Interviewer: The target is a MarR family transcriptional regulator from Burkholderiales.

Target sequence: MTTQPEKNSAYLKFLNLVKALREMPTFPVMDATEERLLHHLESAWMAGKQVTVLEAMQLDAETSPATVHRRLKTLRKKGLITLTVDESDNRVKYVSATALATEYFAQLNNALIAATKGT

Starting minibinder: GISAKLRRKLAKLEREWEKVARPADAKFDRLMKSGKSTKAEQLAALRRIELIDDEYEVKEDRLIAAD

The two are predicted to dock like this:
């Protein structure tokens, strides 16, 4: 059975839109580990979780906790996350999305919608 | 654009950092993967990594500023 090019074009359109998004000067360049970590964080945040730095260390099973910690630092320097200290225990820090990260994920969602609607 | 002299100093600093950071990383990784470590032990090991990295960032910044 021969598939129609149109079915593959929606997927390719999405991939091209994401590539264009990541090349915008608005968004910082991320390495593969940073990107996976940010997406793991988004998944936890969308599930309503408040994520500590220690909990973030275990979100990506394929990356050592020490490496993840350093990528949290670079994500923060790139303006994609912020850290807040727990009011009752200053050793505990929470990882939150910045407005930049929120916009990044909103644009990814918009790209998916645009690619699938075809209008 | 950085000078060759600065590049050599930064490379030396990075090697010094790696010698101190590698065992701290290994300890932290072991504690995080252990089912028996306490949260206090994990936080202390993480703080050690943070202090190492912060110290070398200051040294790096001073080298760049002096060049």
């Amino acid at each position: 059975m021969t598939t129609q090019p149109e079915k593959n074009s929606a997927y390719l359109k999405f991939l091209n839109l994401v590539k264009a998004l990541r090349e915008m000067p608005t968004f910082p360049v991320m390495d593969a580990t940073e990107e996976r970590l940010l997406h793991h964080l988004e998944s936890a945040w969308m599930a309503g979780k408040q994520v500590t730095v220690l909990e973030a260390m275990q979100l990506d099973a394929e990356t050592s906790p020490a490496t993840v910690h350093r990528r949290l630092k670079t994500l923060r320097k790139k303006g994609l996350i912020t850290l807040t200290v727990d009011e009752s225990d200053n050793r505990v820090k929470y990882v939150s999305a910045t407005a930049l990260a929120t916009e990044y994920f909103a644009q990814l969602n918009n790209a998916l919608i645009a690619a699938t609607k075809g209008t | 654009g950085i000078s060759a002299k600065l590049r050599r100093k930064l490379a030396k600093l990075e090697r010094e950092w790696e010698k101190v950071a590698r065992p701290a990383d290994a300890k932290f990784d072991r504690l995080m993967k252990s089912g028996k470590s306490t949260k206090a032990e994990q936080l202390a090991a993480l703080r050690r990594i943070e202090l190492i990295d912060d110290e070398y960032e200051v040294k790096e910044d001073r080298l760049i500023a002096a060049d």

All structures and binding effects discussed here are model predictions, not experimental findings.

Would A21Q/K39R/L43M/E57D in the binder tighten or loosen its grip on the target?

Designer: Neither, by prediction. Binder Q21 leans more on target R70, R39 still rests on target L54, and M43 trades target L54 for R91. The shorter D57 keeps both salt bridges to target K73 and K77. The starting design remains the parent, the best so far and the base for further replacements.

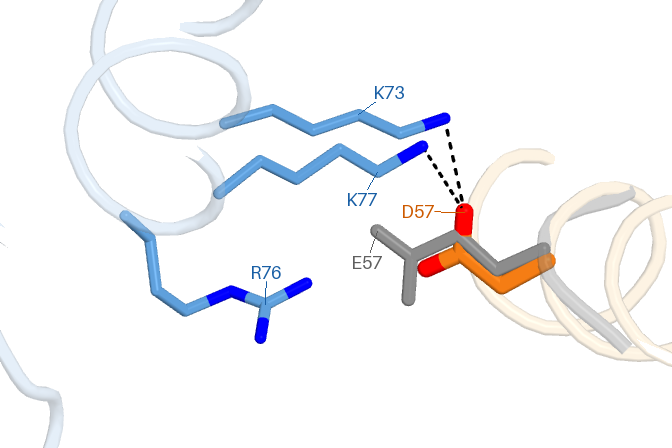
E57D near target K73, R76 and K77, with the old side chain gray, the new one orange and target residues blue. Each close-up shows one of several predicted models, with close polar atoms joined by dashes; the text goes by what most predictions agree on, which may be fewer bonds.

Interviewer: What is the expected binding outcome of D25Y?

Designer: Probably diminished binding. Binder D25 sits against target A66 and pairs with R70. Tyrosine gives up that salt bridge and reaches target P65 and H69, while the pose shifts and binder D29 loses its hydrogen bond to the target's A66 backbone. The ring may be too bulky here.

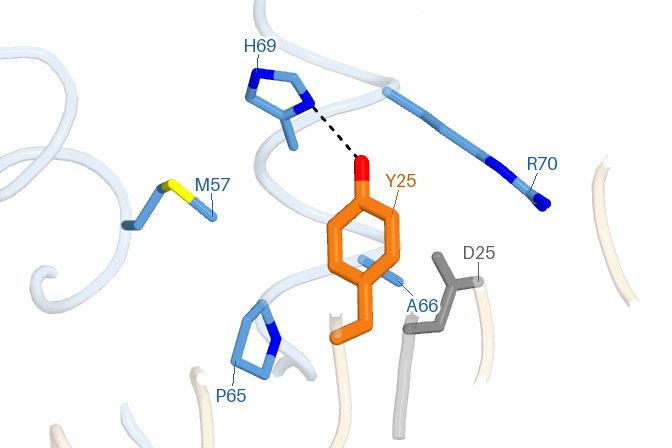
D25Y with target M57, P65, A66, H69 and R70.

Interviewer: Label W17R as a gain, a loss or neutral for binding.

Designer: A predicted gain, and this design becomes the parent. Arginine lies against target R70 as tryptophan did, but brings two positive charges together. That would normally be unfavorable, so the contacts don't explain the improvement.

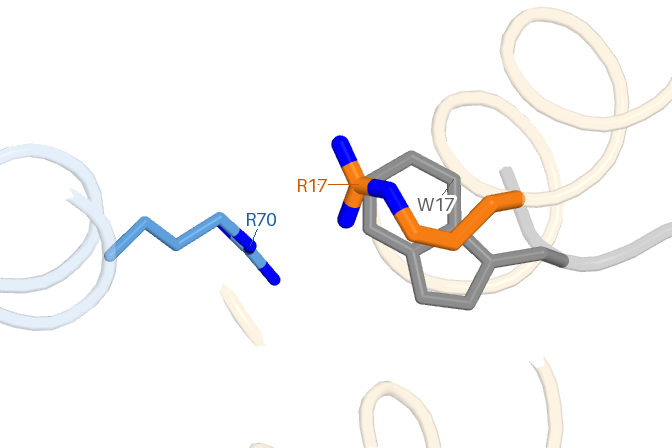
W17R beside target R70.

Interviewer: Does D29N strengthen or weaken the complex?

Designer: Neither, in the model, so the parent stays. Like aspartate, asparagine touches target P65 and hydrogen-bonds to the A66 backbone. This suggests that the contact doesn't need a negative charge.

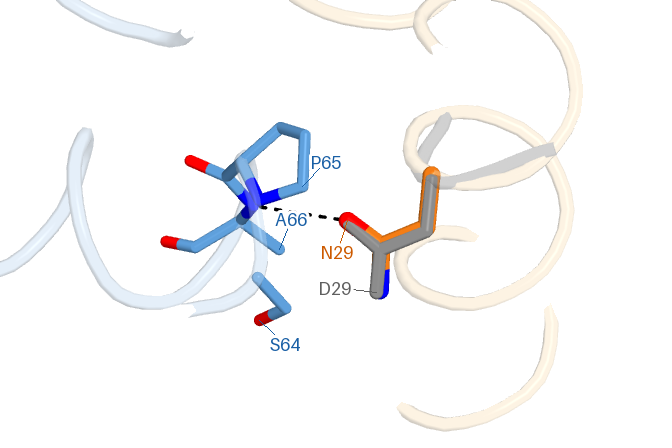
D29N with target S64, P65 and A66.

Interviewer: Can V20A be regarded as beneficial for engaging the target?

Designer: No, it is predicted to be inconsequential. Neither side chain at this first-helix position makes lasting contact with the target. Elsewhere, binder E50 loses its hydrogen bond to target H69 at no apparent cost.

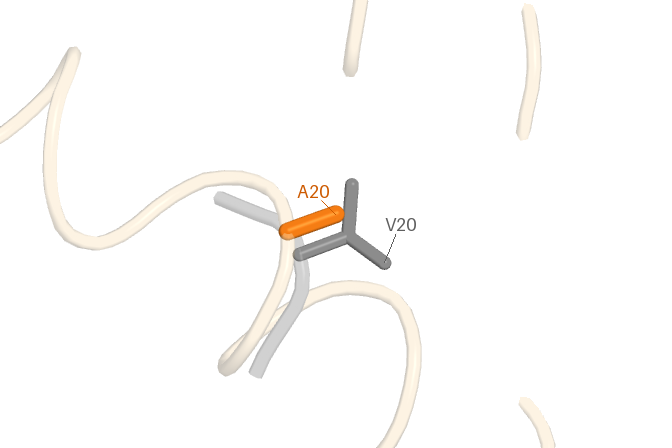
V20A, with no target residue near enough to draw.

Interviewer: Tell me what R17E/L46E/E50D/E57R does to affinity.

Designer: It lowers predicted affinity. Binder E46 and D50 gain salt bridges to target K93, and D50 another to target K73. However, E17 lets go of target R70, and R57 loses the bridges to target K73 and K77. Reversing the charge that faces those lysines plausibly hurts, though no single replacement can be blamed.

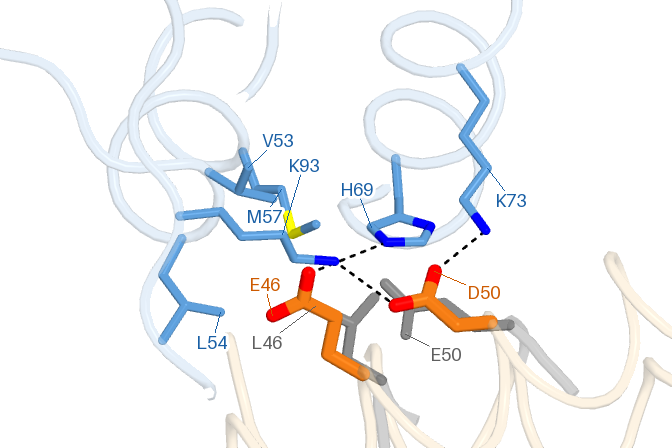
L46E and E50D with target residues including H69, K73 and K93.

Interviewer: Would A4E tighten or loosen the grip?

Designer: Likely neither, as modelled. Position 4, early in the binder's first helix, has no stable contact before or after, so the added charge finds no partner on the target.

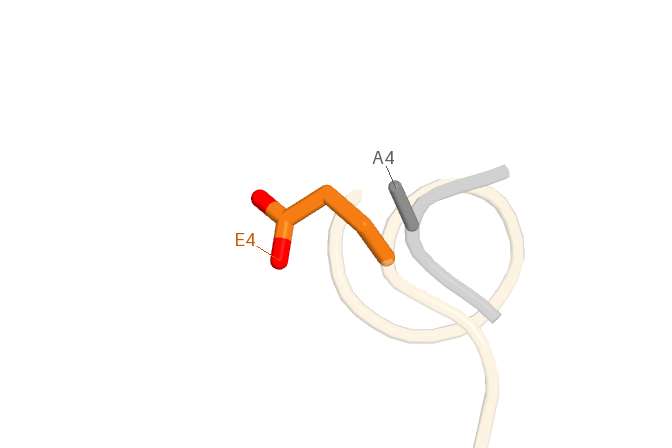
A4E, with no target residue within drawing range.

Interviewer: What outcome is expected for R17I/D25E/F28Y/E57D?

Designer: Probably much diminished binding, with a shifted pose. Binder F28 nestles among target L54, M57, P65 and A66, whereas tyrosine keeps only P65 and hydrogen-bonds to target Q58. The longer E25 bonds to target S64 and the A66 backbone instead of R70. Binder I17 only grazes target R70, and D57 loses target K77. Poorer hydrophobic packing is a reasonable suspect, but the four effects can't be separated.

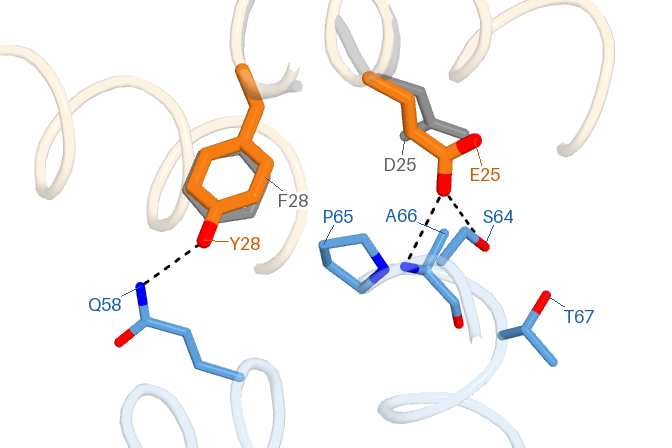
F28Y and D25E with target Q58, S64, P65, A66 and T67.

Interviewer: Is I2L a gain, a loss or neutral?

Designer: Neutral, by prediction. It exchanges similar hydrophobic side chains in a loop at the binder's start, and neither settles against the target.

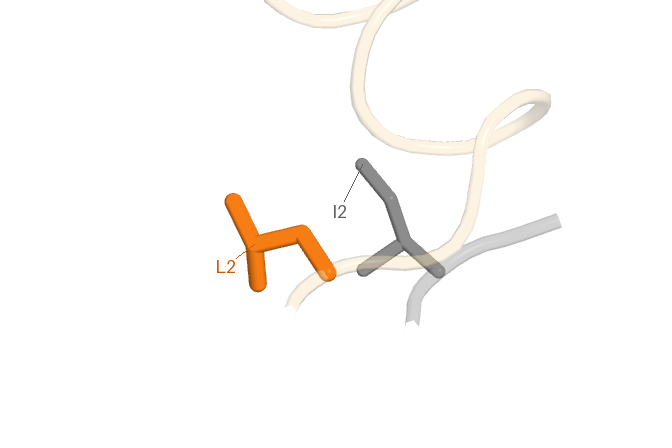
I2L, with no target residue close enough to show.

Interviewer: Does K27E/D29N/L43Y/E55K strengthen or weaken the complex?

Designer: It strengthens the modelled complex, and all four replacements join R17 in the new parent. On the binder's second helix, Y43 keeps leucine's contacts with target L54 and R91 and extends to V92. Binder N29 behaves as D29 did, while E27 and K55 have no regular target partners. The broader aromatic surface may help, but this design doesn't isolate it.

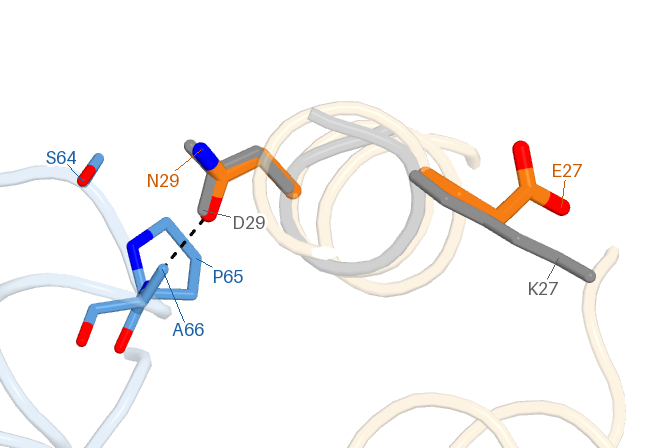
D29N and K27E, with target S64, P65 and A66.

Interviewer: Can K33N be regarded as beneficial?

Designer: No, its computed effect is negligible. Both side chains merely brush target P65. Binder Y43 also slips off target V92, which cautions against crediting that contact with the previous gain.

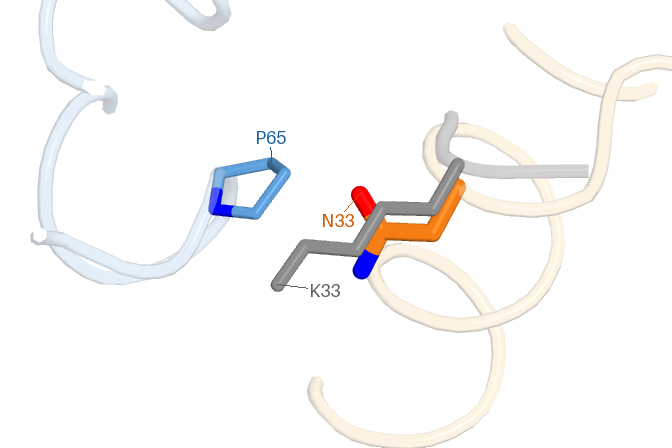
K33N near target P65.

Interviewer: Tell me what F28D/E50W/D54E/E57L does to affinity.

Designer: It lowers predicted affinity sharply. No reliable bound arrangement emerges, so I can only reason from the parent. Binder D28 would put a charge on the hydrophobic patch that phenylalanine covers, and binder L57 could not form salt bridges with target K73 and K77. Bulk at binder position 50, beside target H69, might also contribute.

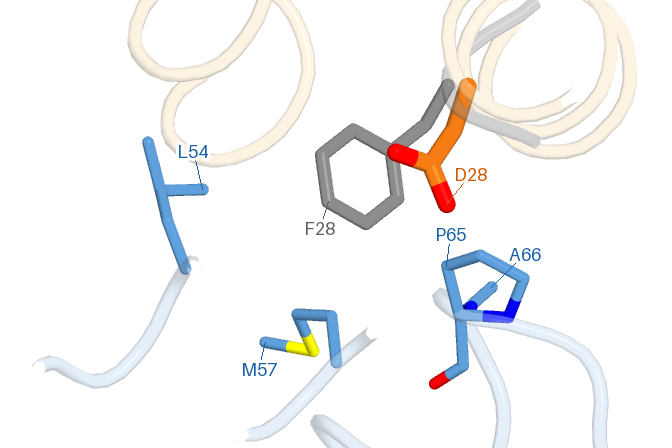
F28D overlaid on the parent's pose, with target L54, M57, P65 and A66.

Interviewer: Would R17Q/N29Q/E50Q/D53Q tighten or loosen the grip?

Designer: Neither is predicted, although the pose moves. Binder Q17 hydrogen-bonds to target R70, while Q53 leaves that arginine for the target's A66 backbone and H69. Binder Q29 nearly loses target P65, and Q50 takes up target L54 and M57 as binder F28 leaves them. Gains and losses may cancel, and the parent stays.

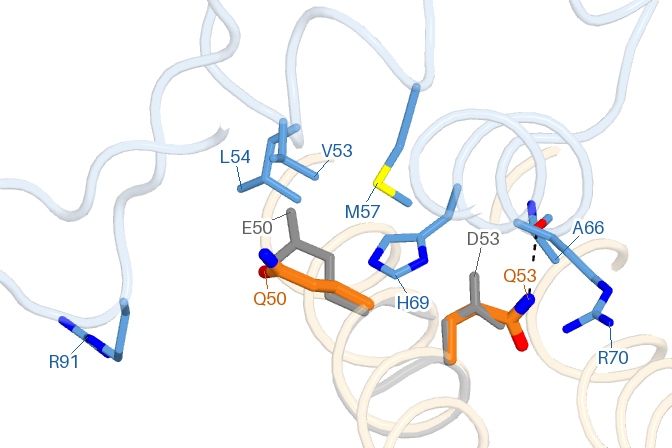
E50Q and D53Q with target residues including L54, M57, A66, H69 and R70.

Interviewer: What is the expected outcome of I49L?

Designer: Probably unchanged binding. Isoleucine skims target A66, H69 and R70, while leucine rests more fully on H69. Moving the side chain's branch apparently changes too little to matter.

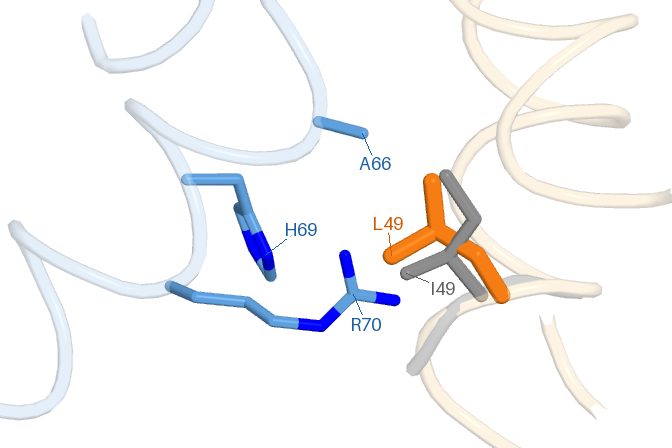
I49L with target A66, H69 and R70.

Interviewer: How would you label D53N: gain, loss or neutral?

Designer: A predicted gain, making this the new parent. Binder position 53 exchanges its salt bridge with target R70 for hydrogen bonds to target H69 and the A66 backbone. An amide can both donate and accept hydrogen bonds, which may suit this spot. The pose also shifts: binder E14 pairs with target R70, R17 bonds to target T67, and D25 leaves target R70 and gains P65. The benefit may come from that whole rearrangement.

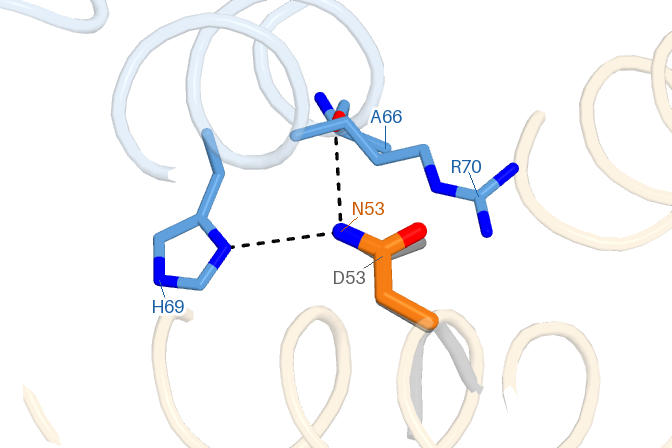
D53N with target A66, H69 and R70.

Interviewer: Does D25I strengthen or weaken the complex?

Designer: It greatly weakens the predicted complex. In this parent, binder D25 hydrogen-bonds to target S64 and the A66 backbone while fitting against P65 and A66. Isoleucine keeps only the packing against target A66. Together with the tyrosine result, this suggests that the start of this target helix favors a short, polar partner.

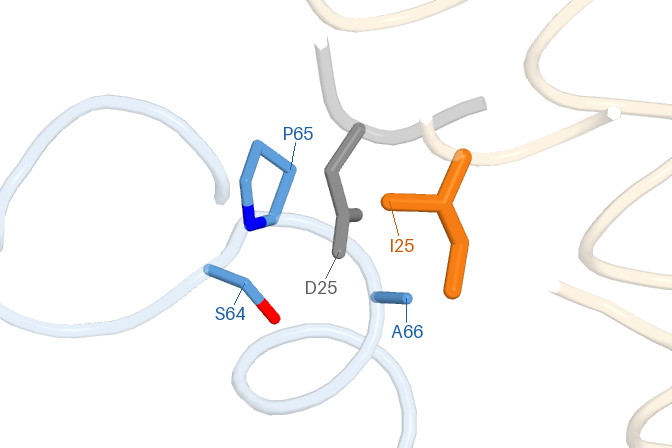
D25I with target S64, P65 and A66.

Interviewer: Is R17L/K39E/A40I/E60V beneficial for engaging the target?

Designer: No, it is expected to make little difference. Binder L17 still lies against target R70 but loses the bond to T67. The charge reversal at binder position 39 swaps a salt bridge with target D89 for one with R91, which I40 hardly reaches. Binder V60 gives up a bridge to target R70, while binder E14, N53 and Y56 add contacts there, perhaps compensating. The parent is retained.

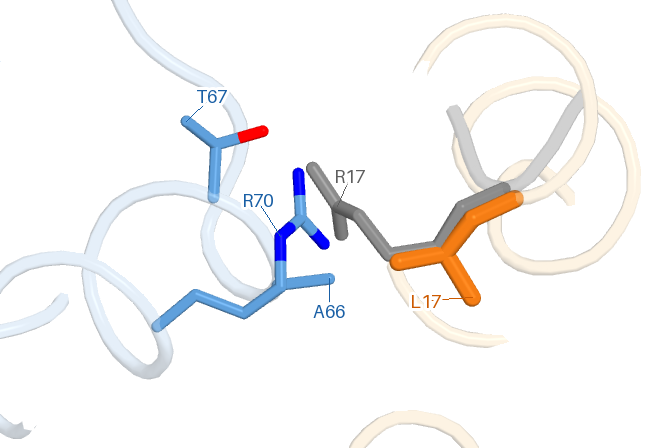
R17L with target A66, T67 and R70.

Interviewer: What does E60K do to affinity?

Designer: It leaves predicted affinity about the same. A salt bridge to target R70 becomes a meeting of like charges, and binder E57 loses its bridge to target K73. The contacts would suggest a penalty, so these particular pairs may contribute little.

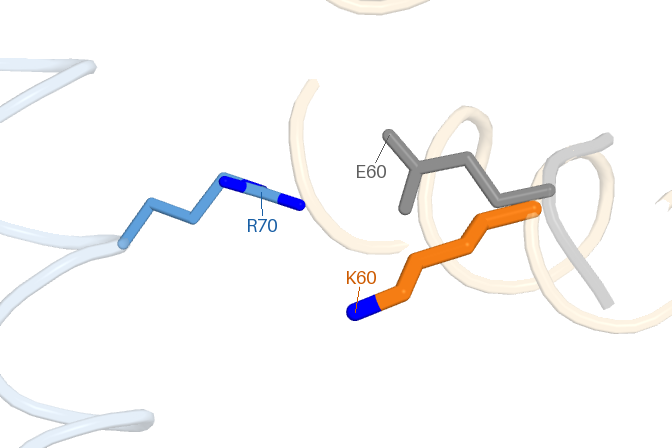
E60K beside target R70.

Interviewer: Would R17Y/M32L/E50N/E57W tighten or loosen the grip?

Designer: Loosen it greatly, by prediction, leaving no trustworthy pose to inspect. In the parent, binder R17 meets target T67 and R70, M32 covers target L54 and Q58, E50 touches target H69, and E57 pairs with target K73. Disturbing both helices together may be too much, but the cause is unresolved.

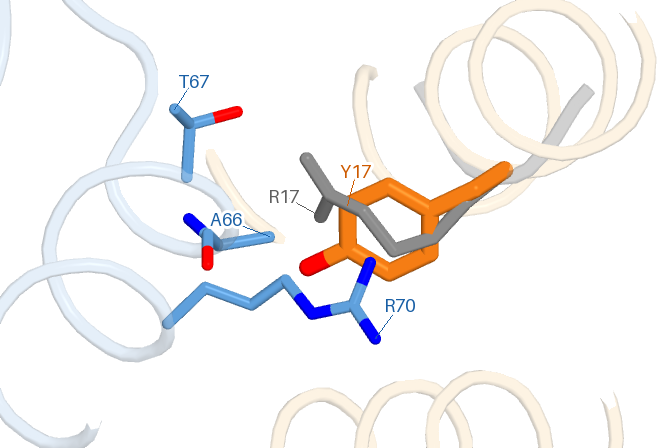
R17Y overlaid on the parent's pose, with target A66, T67 and R70.

Interviewer: Which design is best overall?

Designer: The one carrying W17R/K27E/D29N/L43Y/D53N/E55K. It is predicted to bind far better than the starting design, with a confidently modelled interface.

Final sequence: GISAKLRRKLAKLEREREKVARPADAEFNRLMKSGKSTKAEQYAALRRIELINDKYEVKEDRLIAAD

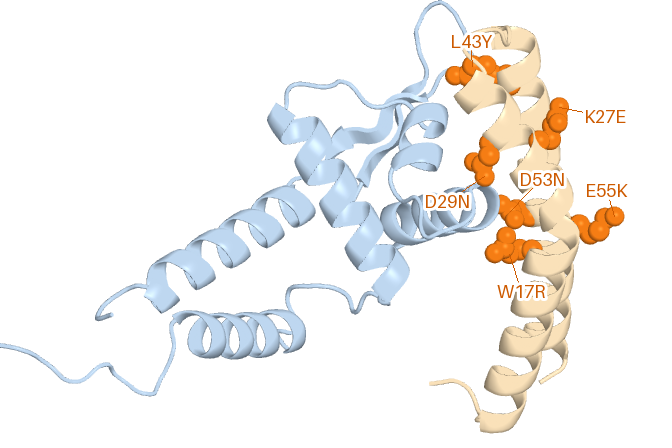
The final complex, with the target pale blue, the binder pale orange and side chains that differ from the start as orange spheres.

Interviewer: What does this target want from a binder?

Designer: The predictions favor short polar side chains beside a hydrophobic cluster. The clearest evidence is for binder D25, bonding to target S64 and the A66 backbone, and binder N53, bonding to target A66 and H69. Binder F28, M32, L46 and I49 cover the patch around target L54, M57 and P65, with Y43 extending toward target V92, though their individual contributions are less certain.

At binder position 17, arginine is favored over tryptophan, yet glutamine and leucine are tolerated in combinations, so positive charge doesn't appear essential. An acid at binder position 57, facing target K73, is the cautious choice: every design without one fares worse, although each carries other replacements too.

The predictions argue against bulky or hydrophobic side chains at binder position 25 and, less directly, against added polarity at 28. They also discourage judging a design by salt bridges alone, since D53N improves predicted binding while giving one up.